# Changing a nanobody against a bacterial DNA-binding protein

The target is a bacterial DNA-binding protein: MSEALRIVCDTNTLISYLLLPNSVSSIAVRKAFERGVLLVSESTLNELADVLSRPKFDRYISLEDRQAFFRLFSRMYERVHIVYPVNACRDPKDNQFLEVAVNGGASIIISGDADLLVLHPFQGISILTAAQFNAL

The starting nanobody, numbered sequentially along its chain: QVQLQESGGGLVQSGGSLRLSCAASRNISDFSIMGWYRQAPGNQRELVASIFSFGLTNYVDSVKGRFTISRDIAENTVYLQMNSLNPEDTAVYYCKGNIVGGGDGYEYWGKGTQVTVSS

Here is the predicted structure of the unmutated complex.
């Protein structure tokens, strides 16, 4: 019996999902929702909210619509409480995605970030680009 | 060149219904978000309803339960079904769409369609 996948997406993957419906990242996020559940933490949600607030996105989609996305997105994910810290990334900010995956029992992290990808596989967790995930 | 064209506005009695249509010149699956806005005389243009490319919908509180945004991808059209209309719904209704690489910008508006609800 196959189990629902438990998946972490980095922030840029989620931004692409919002902005670029035909992108490789958008296809990956849709596939992730079809196959399982998306995991987040307080920290990764705070980063998403911070990035969505940035004025550089005003030309693509209004702040009002980005805020609506963030509110509605709350119905689409599972929130993970971080108990076990992880310190493996060259960029310390990226540790938060490993922490979600470890503490949430994820099998997959979807990211385009070289600092995360270089760690594949991490404690039995696959770290894949969106294109690699889509090929599964 | 992205173009949005609204239709379906008109005069309707309080309690009545109208269905607005917004025909797009591009595949509506290419838009990150599409929506309906309205503007009554002397007011700022306000959001009514929106639909994201992945199908999630958002409504302003004043229309929840009465209005439904939907789309028909095959017809390249977004709809606003407006039920239980009251005079406060009287406004020009505008279709909006956001798309990356759609020409002169990322945000496109139709010319609007008048909805008038009489008491």
């Amino acid at each position: 019996m196959s189990e629902a996948l438990r998946i972490v997406c980095d922030t840029n993957t989620l931004i692409s999902y919002l902005l670029l419906p035909n992108s490789v990242s958008s296809i990956a996020v849709r596939k992730a929702f079809e196959r399982g559940v998306l995991l987040v933490s307080e920290s990764t949600l705070n980063e998403l909210a911070d990035v969505l607030s940035r004025p550089k996105f005003d030309r693509y989609i209004s702040l009002e619509d980005r805020q609506a996305f963030f509110r509605l997105f709350s119905r689409m994910y599972e929130r993970v409480h971080i108990v076990y810290p992880v310190n493996a990334c060259r960029d310390p900010k990226d540790n938060q995605f490993l922490e979600v995956a470890v503490n949430g029992g994820a099998s997959i992290i979807i990211s385009g970030d070289a600092d995360l990808l270089v760690l594949h596989p991490f404690q039995g967790i696959s770290i894949l680009t969106a294109a690699q995930f889509n090929a599964l | 060149q992205v173009q949005l064209q609204e239709s379906g506005g008109g005069l309707v009695q309080s309690g009545g219904s109208l269905r607005l249509s917004c025909a797009a010149s591009r595949n509506i699956s290419d838009f990150s978000i599409m929506g309906w806005y309205r503007q009554a005389p002397g007011n700022q243009r306000e959001l009514v309803a929106s639909i994201f490319s992945f199908g999630l919908t958002n409504y302003v509180d004043s229309v929840k339960g009465r209005f439904t945004i939907s789309r028909d991808i095959a017809e390249n059209t977004v709809y606003l079904q407006m039920n239980s209309l009251n005079p406060e719904d009287t406004a020009v209704y505008y279709c909006k769409g956001n798309i990356v690489g759609g020409g002169d910008g990322y945000e496109y508006w139709g010319k609007g369609t008048q909805v008038t609800v009489s008491s």

All structures and binding outcomes here are computed predictions, and none comes from an experiment.

## Phe54Val

Q: What happens when valine replaces the aromatic Phe54 in the binder's CDR2?

A: The candidate ranks about the same, so the starting design remains the incumbent. Valine keeps the contact with target Tyr17 but loses target Phe69. Binder Leu56 picks up that contact, which may compensate.

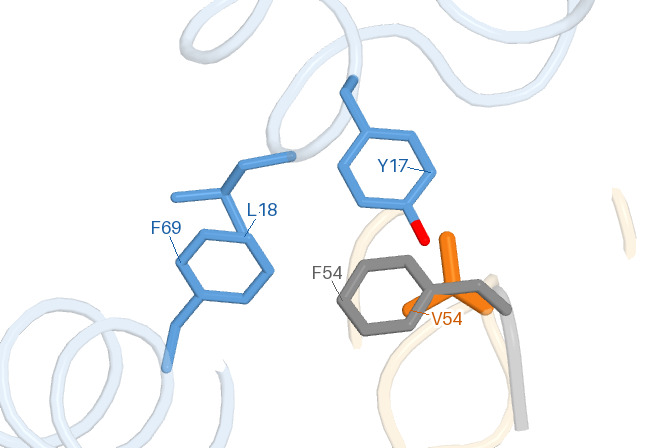
Phe54Val, with the old side chain gray, the new one orange, and target Tyr17, Leu18 and Phe69 blue. Throughout, dashed lines are the polar contacts of just the one model drawn; some don't hold up in repeat predictions, and the text doesn't count them.

## Ser53Val + Phe54Met

Q: How do valine and methionine fare side by side in CDR2?

A: The predicted effect is neutral, and the incumbent stays. Val53 rests against target Pro21 as serine does. The flexible Met54 keeps target Tyr17 and Phe69 and reaches Met76, so broader contact need not improve a design.

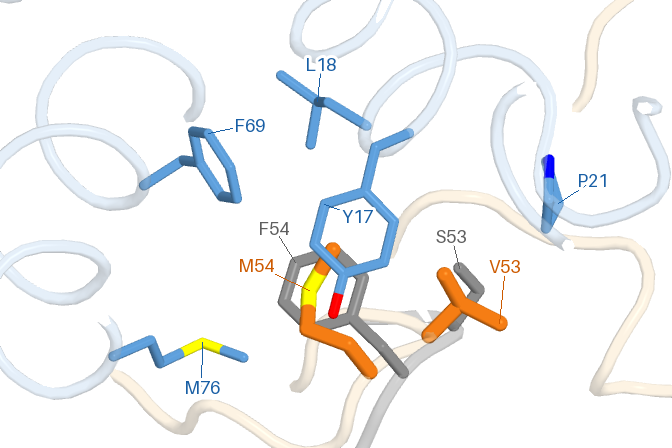
Ser53Val + Phe54Met with target Tyr17, Pro21, Phe69 and Met76.

## Phe52Leu

Q: What follows from exchanging Phe52 in CDR2 for leucine?

A: The candidate ranks far lower and is dropped. Phe52 lies against target Leu18, Ala68 and Phe69, whereas the variant cannot be placed reliably. This hydrophobic patch probably needs the broad, flat ring.

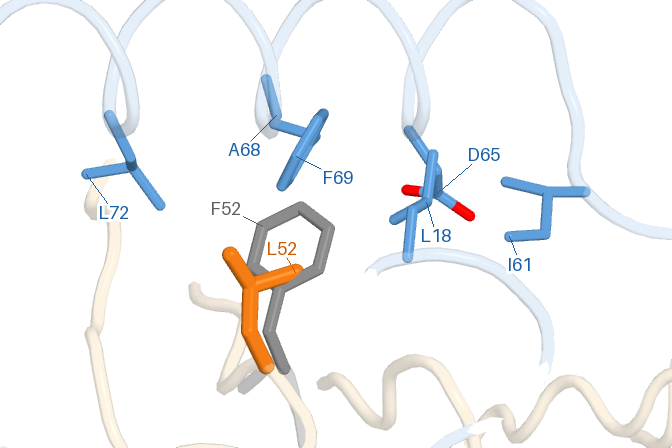
Phe52Leu with target Leu18, Ala68 and Phe69.

## Thr57Gly + Val100Phe

Q: How does glycine in CDR2 combine with phenylalanine in CDR3?

A: The calculation disfavors the pair. Phe100 extends valine's contact with target Leu20 to Leu19 and Tyr60, while binder position 57 only grazes target Leu72 either way. Glycine may loosen the backbone, or the ring may fit awkwardly; neither change is tested alone.

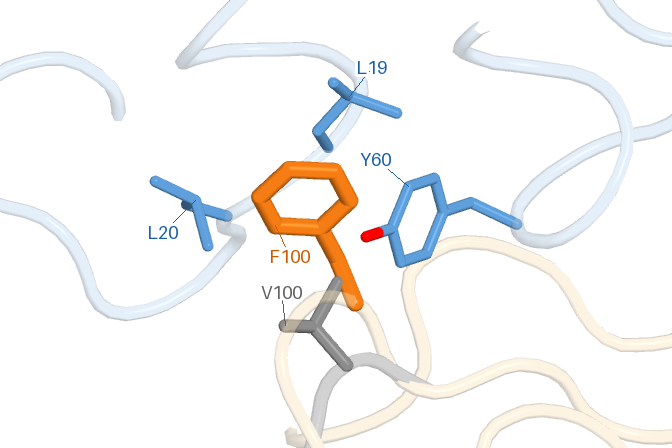
Val100Phe with target Leu19, Leu20 and Tyr60.

## Phe54Asn

Q: What does a polar asparagine do at binder position 54?

A: It ranks higher and becomes the incumbent. Asn54 gives up target Phe69 but stays against Tyr17 and hydrogen-bonds to it. Elsewhere, binder Ser32 gains a hydrogen bond to the backbone of target Leu19 and contact with Ile61. An amide may suit the tyrosine's polar hydroxyl, though the gain could also come from such wider adjustments.

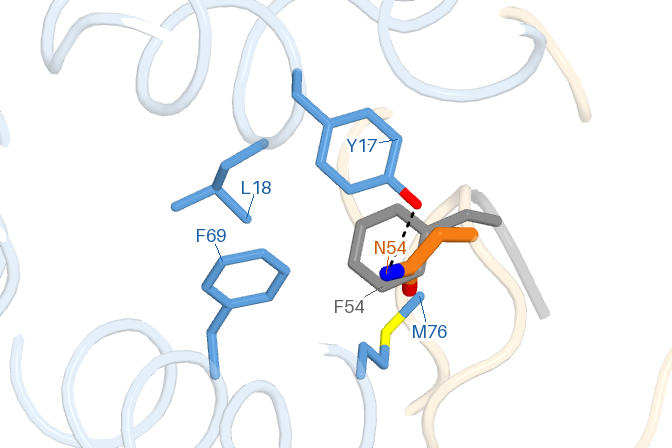
Phe54Asn with target Tyr17, Leu18, Phe69 and Met76.

## Phe52Met + Asn54Ile

Q: How do methionine and isoleucine in CDR2 compare with the new incumbent?

A: They rank far worse. Met52 retains target Asp65, Ala68 and Phe69 but loses Leu18. Ile54 touches target Phe69 but cannot hydrogen-bond to Tyr17. Either change could be responsible, although Phe52Leu makes the missing ring a likely contributor.

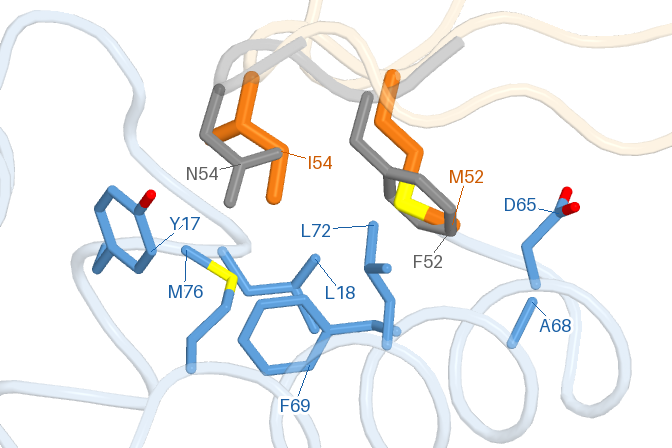
Phe52Met + Asn54Ile with target Tyr17, Leu18, Asp65, Ala68 and Phe69.

## Ser53Gly

Q: What is the effect of removing the side chain of binder Ser53?

A: The rank hardly moves, and serine is kept. Glycine only brushes target Pro21, and binder Asn54 loses its hydrogen bond to target Tyr17. That bond alone therefore seems unlikely to explain the advantage of Asn54.

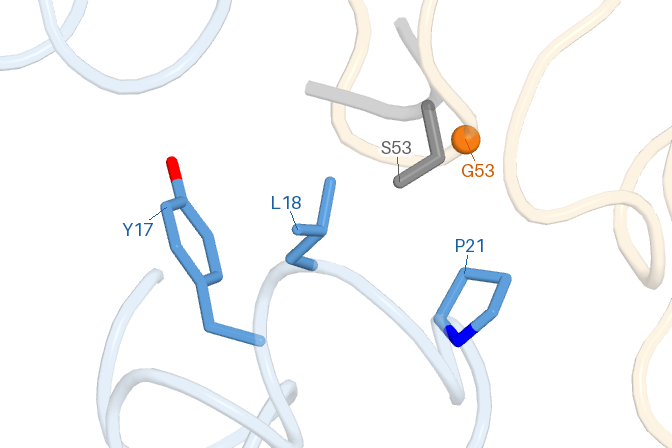
Ser53Gly with target Tyr17, Leu18 and Pro21.

## Asn98Trp

Q: How does tryptophan fare in place of Asn98 in CDR3?

A: The predicted effect is strongly negative. Asn98 hydrogen-bonds to the backbone of target Tyr60, and with tryptophan no dependable binding arrangement emerges. The bulky ring probably cannot reproduce the small amide's geometry.

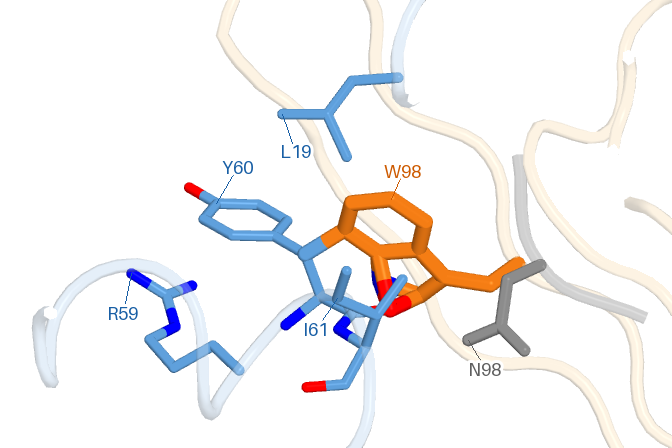
Asn98Trp with target Leu19, Arg59, Tyr60 and Ile61.

## Asn98Asp

Q: What about aspartate at the same binder position?

A: This candidate also ranks far lower, and its placement on the target is uncertain. Aspartate matches asparagine in size but is charged, and its side chain cannot donate a hydrogen bond. The backbone of target Tyr60 may therefore require a donor.

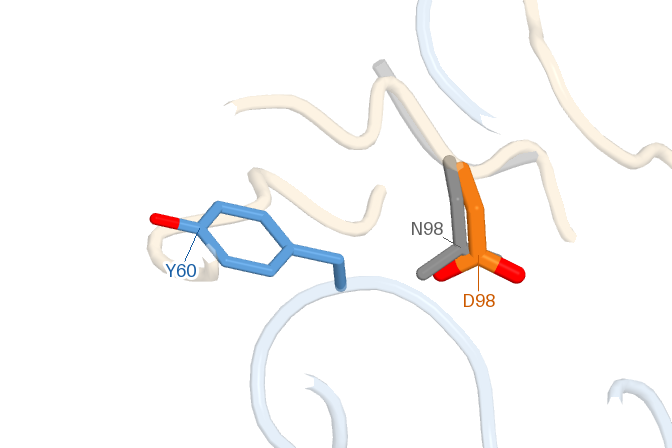
Asn98Asp, overlaid on the earlier design's pose, with target Tyr60.

## Thr57Val + Asn58Pro

Q: What comes of placing valine and proline at the end of CDR2?

A: The pair ranks worse. Val57 stays peripheral, while Pro58 touches target Ala68 and Leu72 but forfeits asparagine's hydrogen bond to target Arg71. Binder Ser32 also loses its bond to target Leu19. The missing bonds or proline's rigidity could account for the decline.

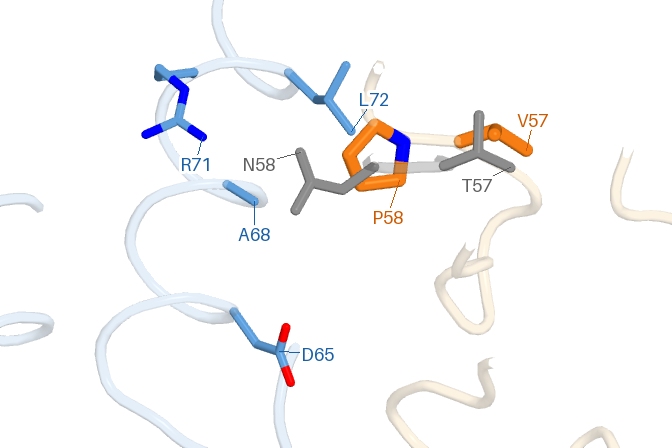
Thr57Val + Asn58Pro with target Ala68, Arg71 and Leu72.

## Asn54Thr + Tyr106Leu

Q: Where does a candidate with threonine in CDR2 and leucine in CDR3 rank?

A: It ranks lower than the incumbent. Thr54 still meets target Tyr17, and Leu106 still meets target Arg59 and Tyr60, but the hydrogen bonds to Tyr17 and Arg59 disappear. These polar losses may matter, though the cost cannot be divided between the changes.

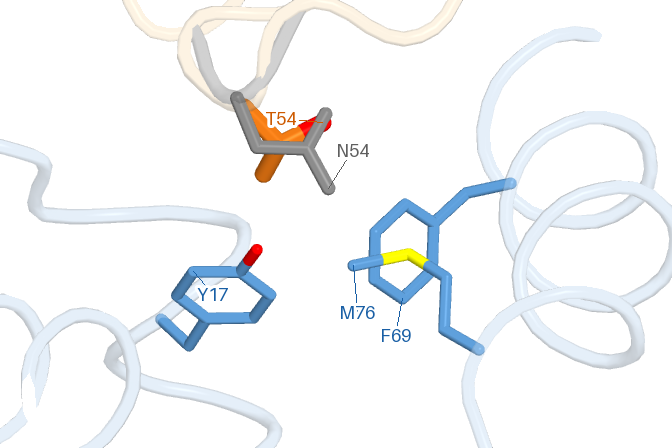
Asn54Thr with target Tyr17, Phe69 and Met76.

## Ser29Ile

Q: How does the design respond to isoleucine at position 29 in CDR1?

A: Its rank is essentially unchanged, and the incumbent stays. Serine skims target Pro21 and Asn22, and isoleucine skims only Pro21. The position seems too peripheral for added hydrophobic bulk to help.

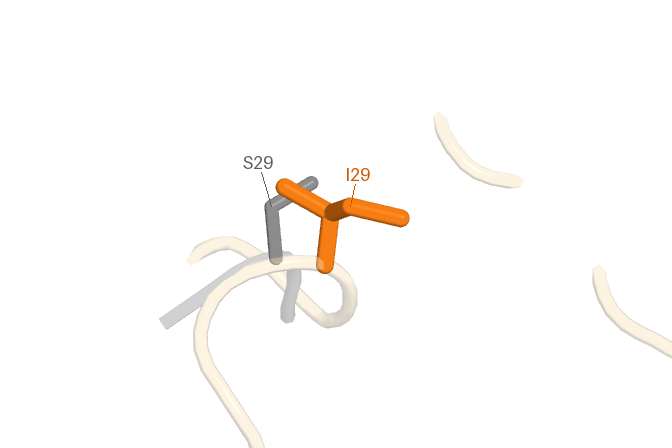
Ser29Ile, with no target residue near enough to be drawn.

## Ser29Leu + Phe52Leu

Q: What happens with leucine at both of these CDR1 and CDR2 positions?

A: The calculation strongly disfavors the candidate. It yields no trustworthy complex from which to read contacts. Since Phe52Leu behaves similarly alone and position 29 tolerates isoleucine, removing the ring is the likelier cause.

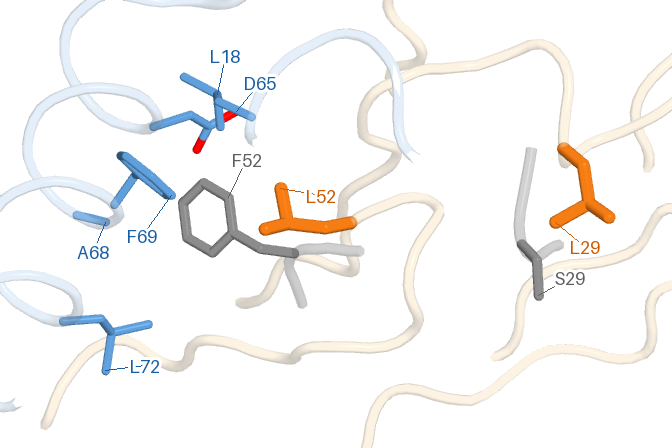
Ser29Leu + Phe52Leu with target Leu18, Asp65, Ala68 and Phe69.

## Ser50Asn + Leu56Trp

Q: What results from enlarging these two CDR2 side chains?

A: The candidate ranks about level with the incumbent and is not carried forward. Asn50 turns a marginal contact with target Asp65 into a hydrogen bond. Trp56 adds target Phe73 to leucine's partners, Phe69, Leu72 and Met76. Binder Phe52 meanwhile trades target Asp65 for Leu72, but the contacts do not clearly explain the lack of gain.

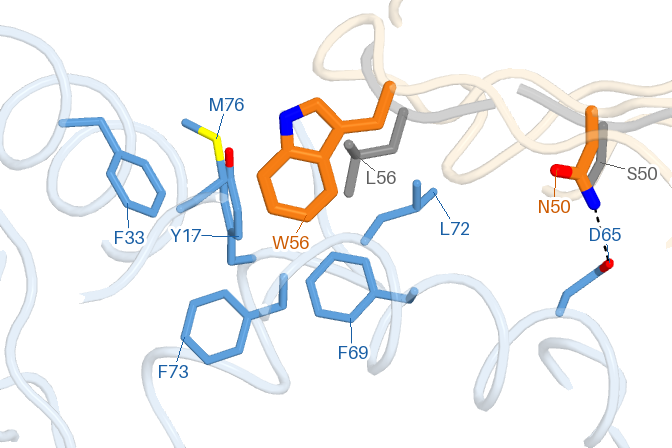
Ser50Asn + Leu56Trp with target Asp65, Phe69, Leu72, Phe73 and Met76.

## Asn98Ile

Q: How does a branched, nonpolar side chain do at binder position 98?

A: The predicted effect is negative. Isoleucine settles against target Tyr60 and Ile61 without the backbone hydrogen bond. It costs less than tryptophan or aspartate, but all three suggest that this site prefers a compact, neutral donor.

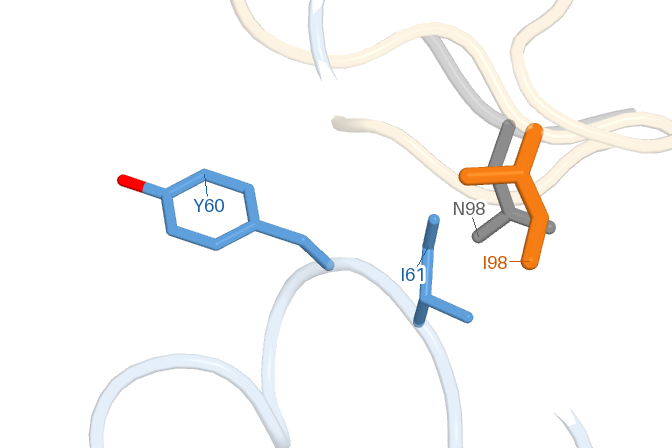
Asn98Ile with target Tyr60 and Ile61.

## Ser32Asn

Q: What does swapping a hydroxyl for an amide do at position 32 in CDR1?

A: The candidate ranks far worse. Asn32 hydrogen-bonds to the backbone of target Leu18 as well as Leu19, but loses serine's close packing against Leu19. Binder Val100 also parts from target Leu20. The longer side chain may disturb the fit around this stretch of the target.

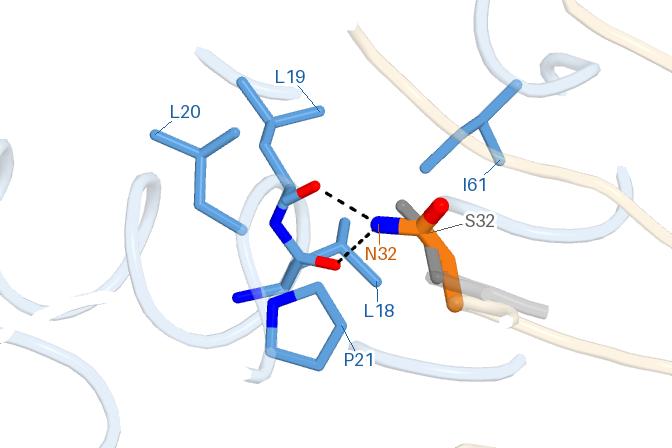
Ser32Asn with target Leu18, Leu19, Leu20 and Ile61.

## Ile33Val + Thr57Lys

Q: How does valine in CDR1 combine with lysine in CDR2?

A: The pair ranks better and becomes the incumbent. Val33 keeps isoleucine's contact with target Asp65 and adds Ile61, while Lys57, like threonine, only grazes target Leu72. The smaller valine may allow closer seating, but neither change is isolated, so neither can take the credit.

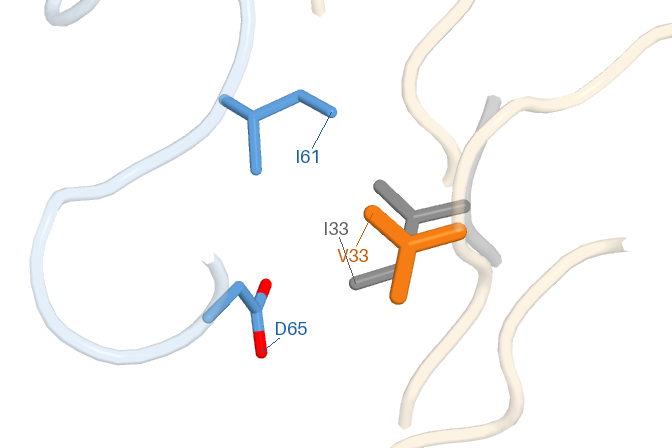
Ile33Val with target Ile61 and Asp65.

## What this target wants from a binder

The best design carries Ile33Val + Phe54Asn + Thr57Lys, ranks far higher than the start and has a confidently predicted interface: QVQLQESGGGLVQSGGSLRLSCAASRNISDFSVMGWYRQAPGNQRELVASIFSNGLKNYVDSVKGRFTISRDIAENTVYLQMNSLNPEDTAVYYCKGNIVGGGDGYEYWGKGTQVTVSS

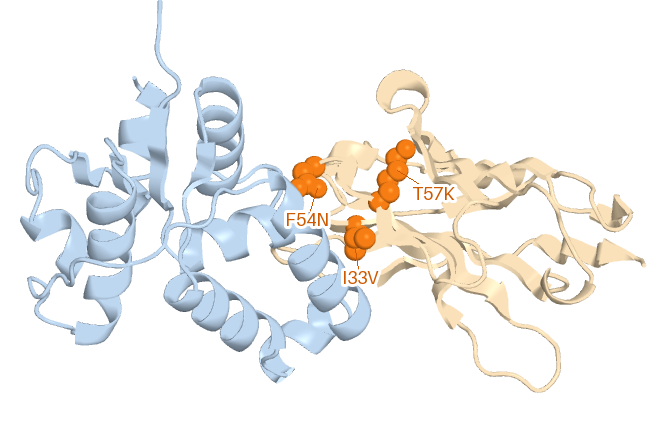
The final complex, with the target pale blue, the binder pale orange and side chains that differ from the start as orange spheres.

The predictions favor a hydrophobic center in CDR2: an aromatic Phe52 against target Leu18, Ala68 and Phe69, beside Leu56 against target Phe69, Leu72 and Met76.

Around it, they favor compact polar side chains. Binder Ser32 and Asn98 bond to the target backbone at Leu19 and Tyr60, respectively, and every replacement tried ranks lower. Asparagine is preferred at binder position 54, next to target Tyr17. Support for binder Val33, Lys57, Asn58, Val100 and Tyr106 comes only from paired changes. The modelled salt bridge from binder Lys96 to target Asp65 and hydrogen bond from binder Asp30 to target Asn22 remain untested.

The calculation disfavors removing the ring at binder position 52, lengthening Ser32 or replacing the amide at 98. Extra contacts alone are a poor guide, since larger side chains at binder positions 50 and 56 touch more of the target without improving predicted binding.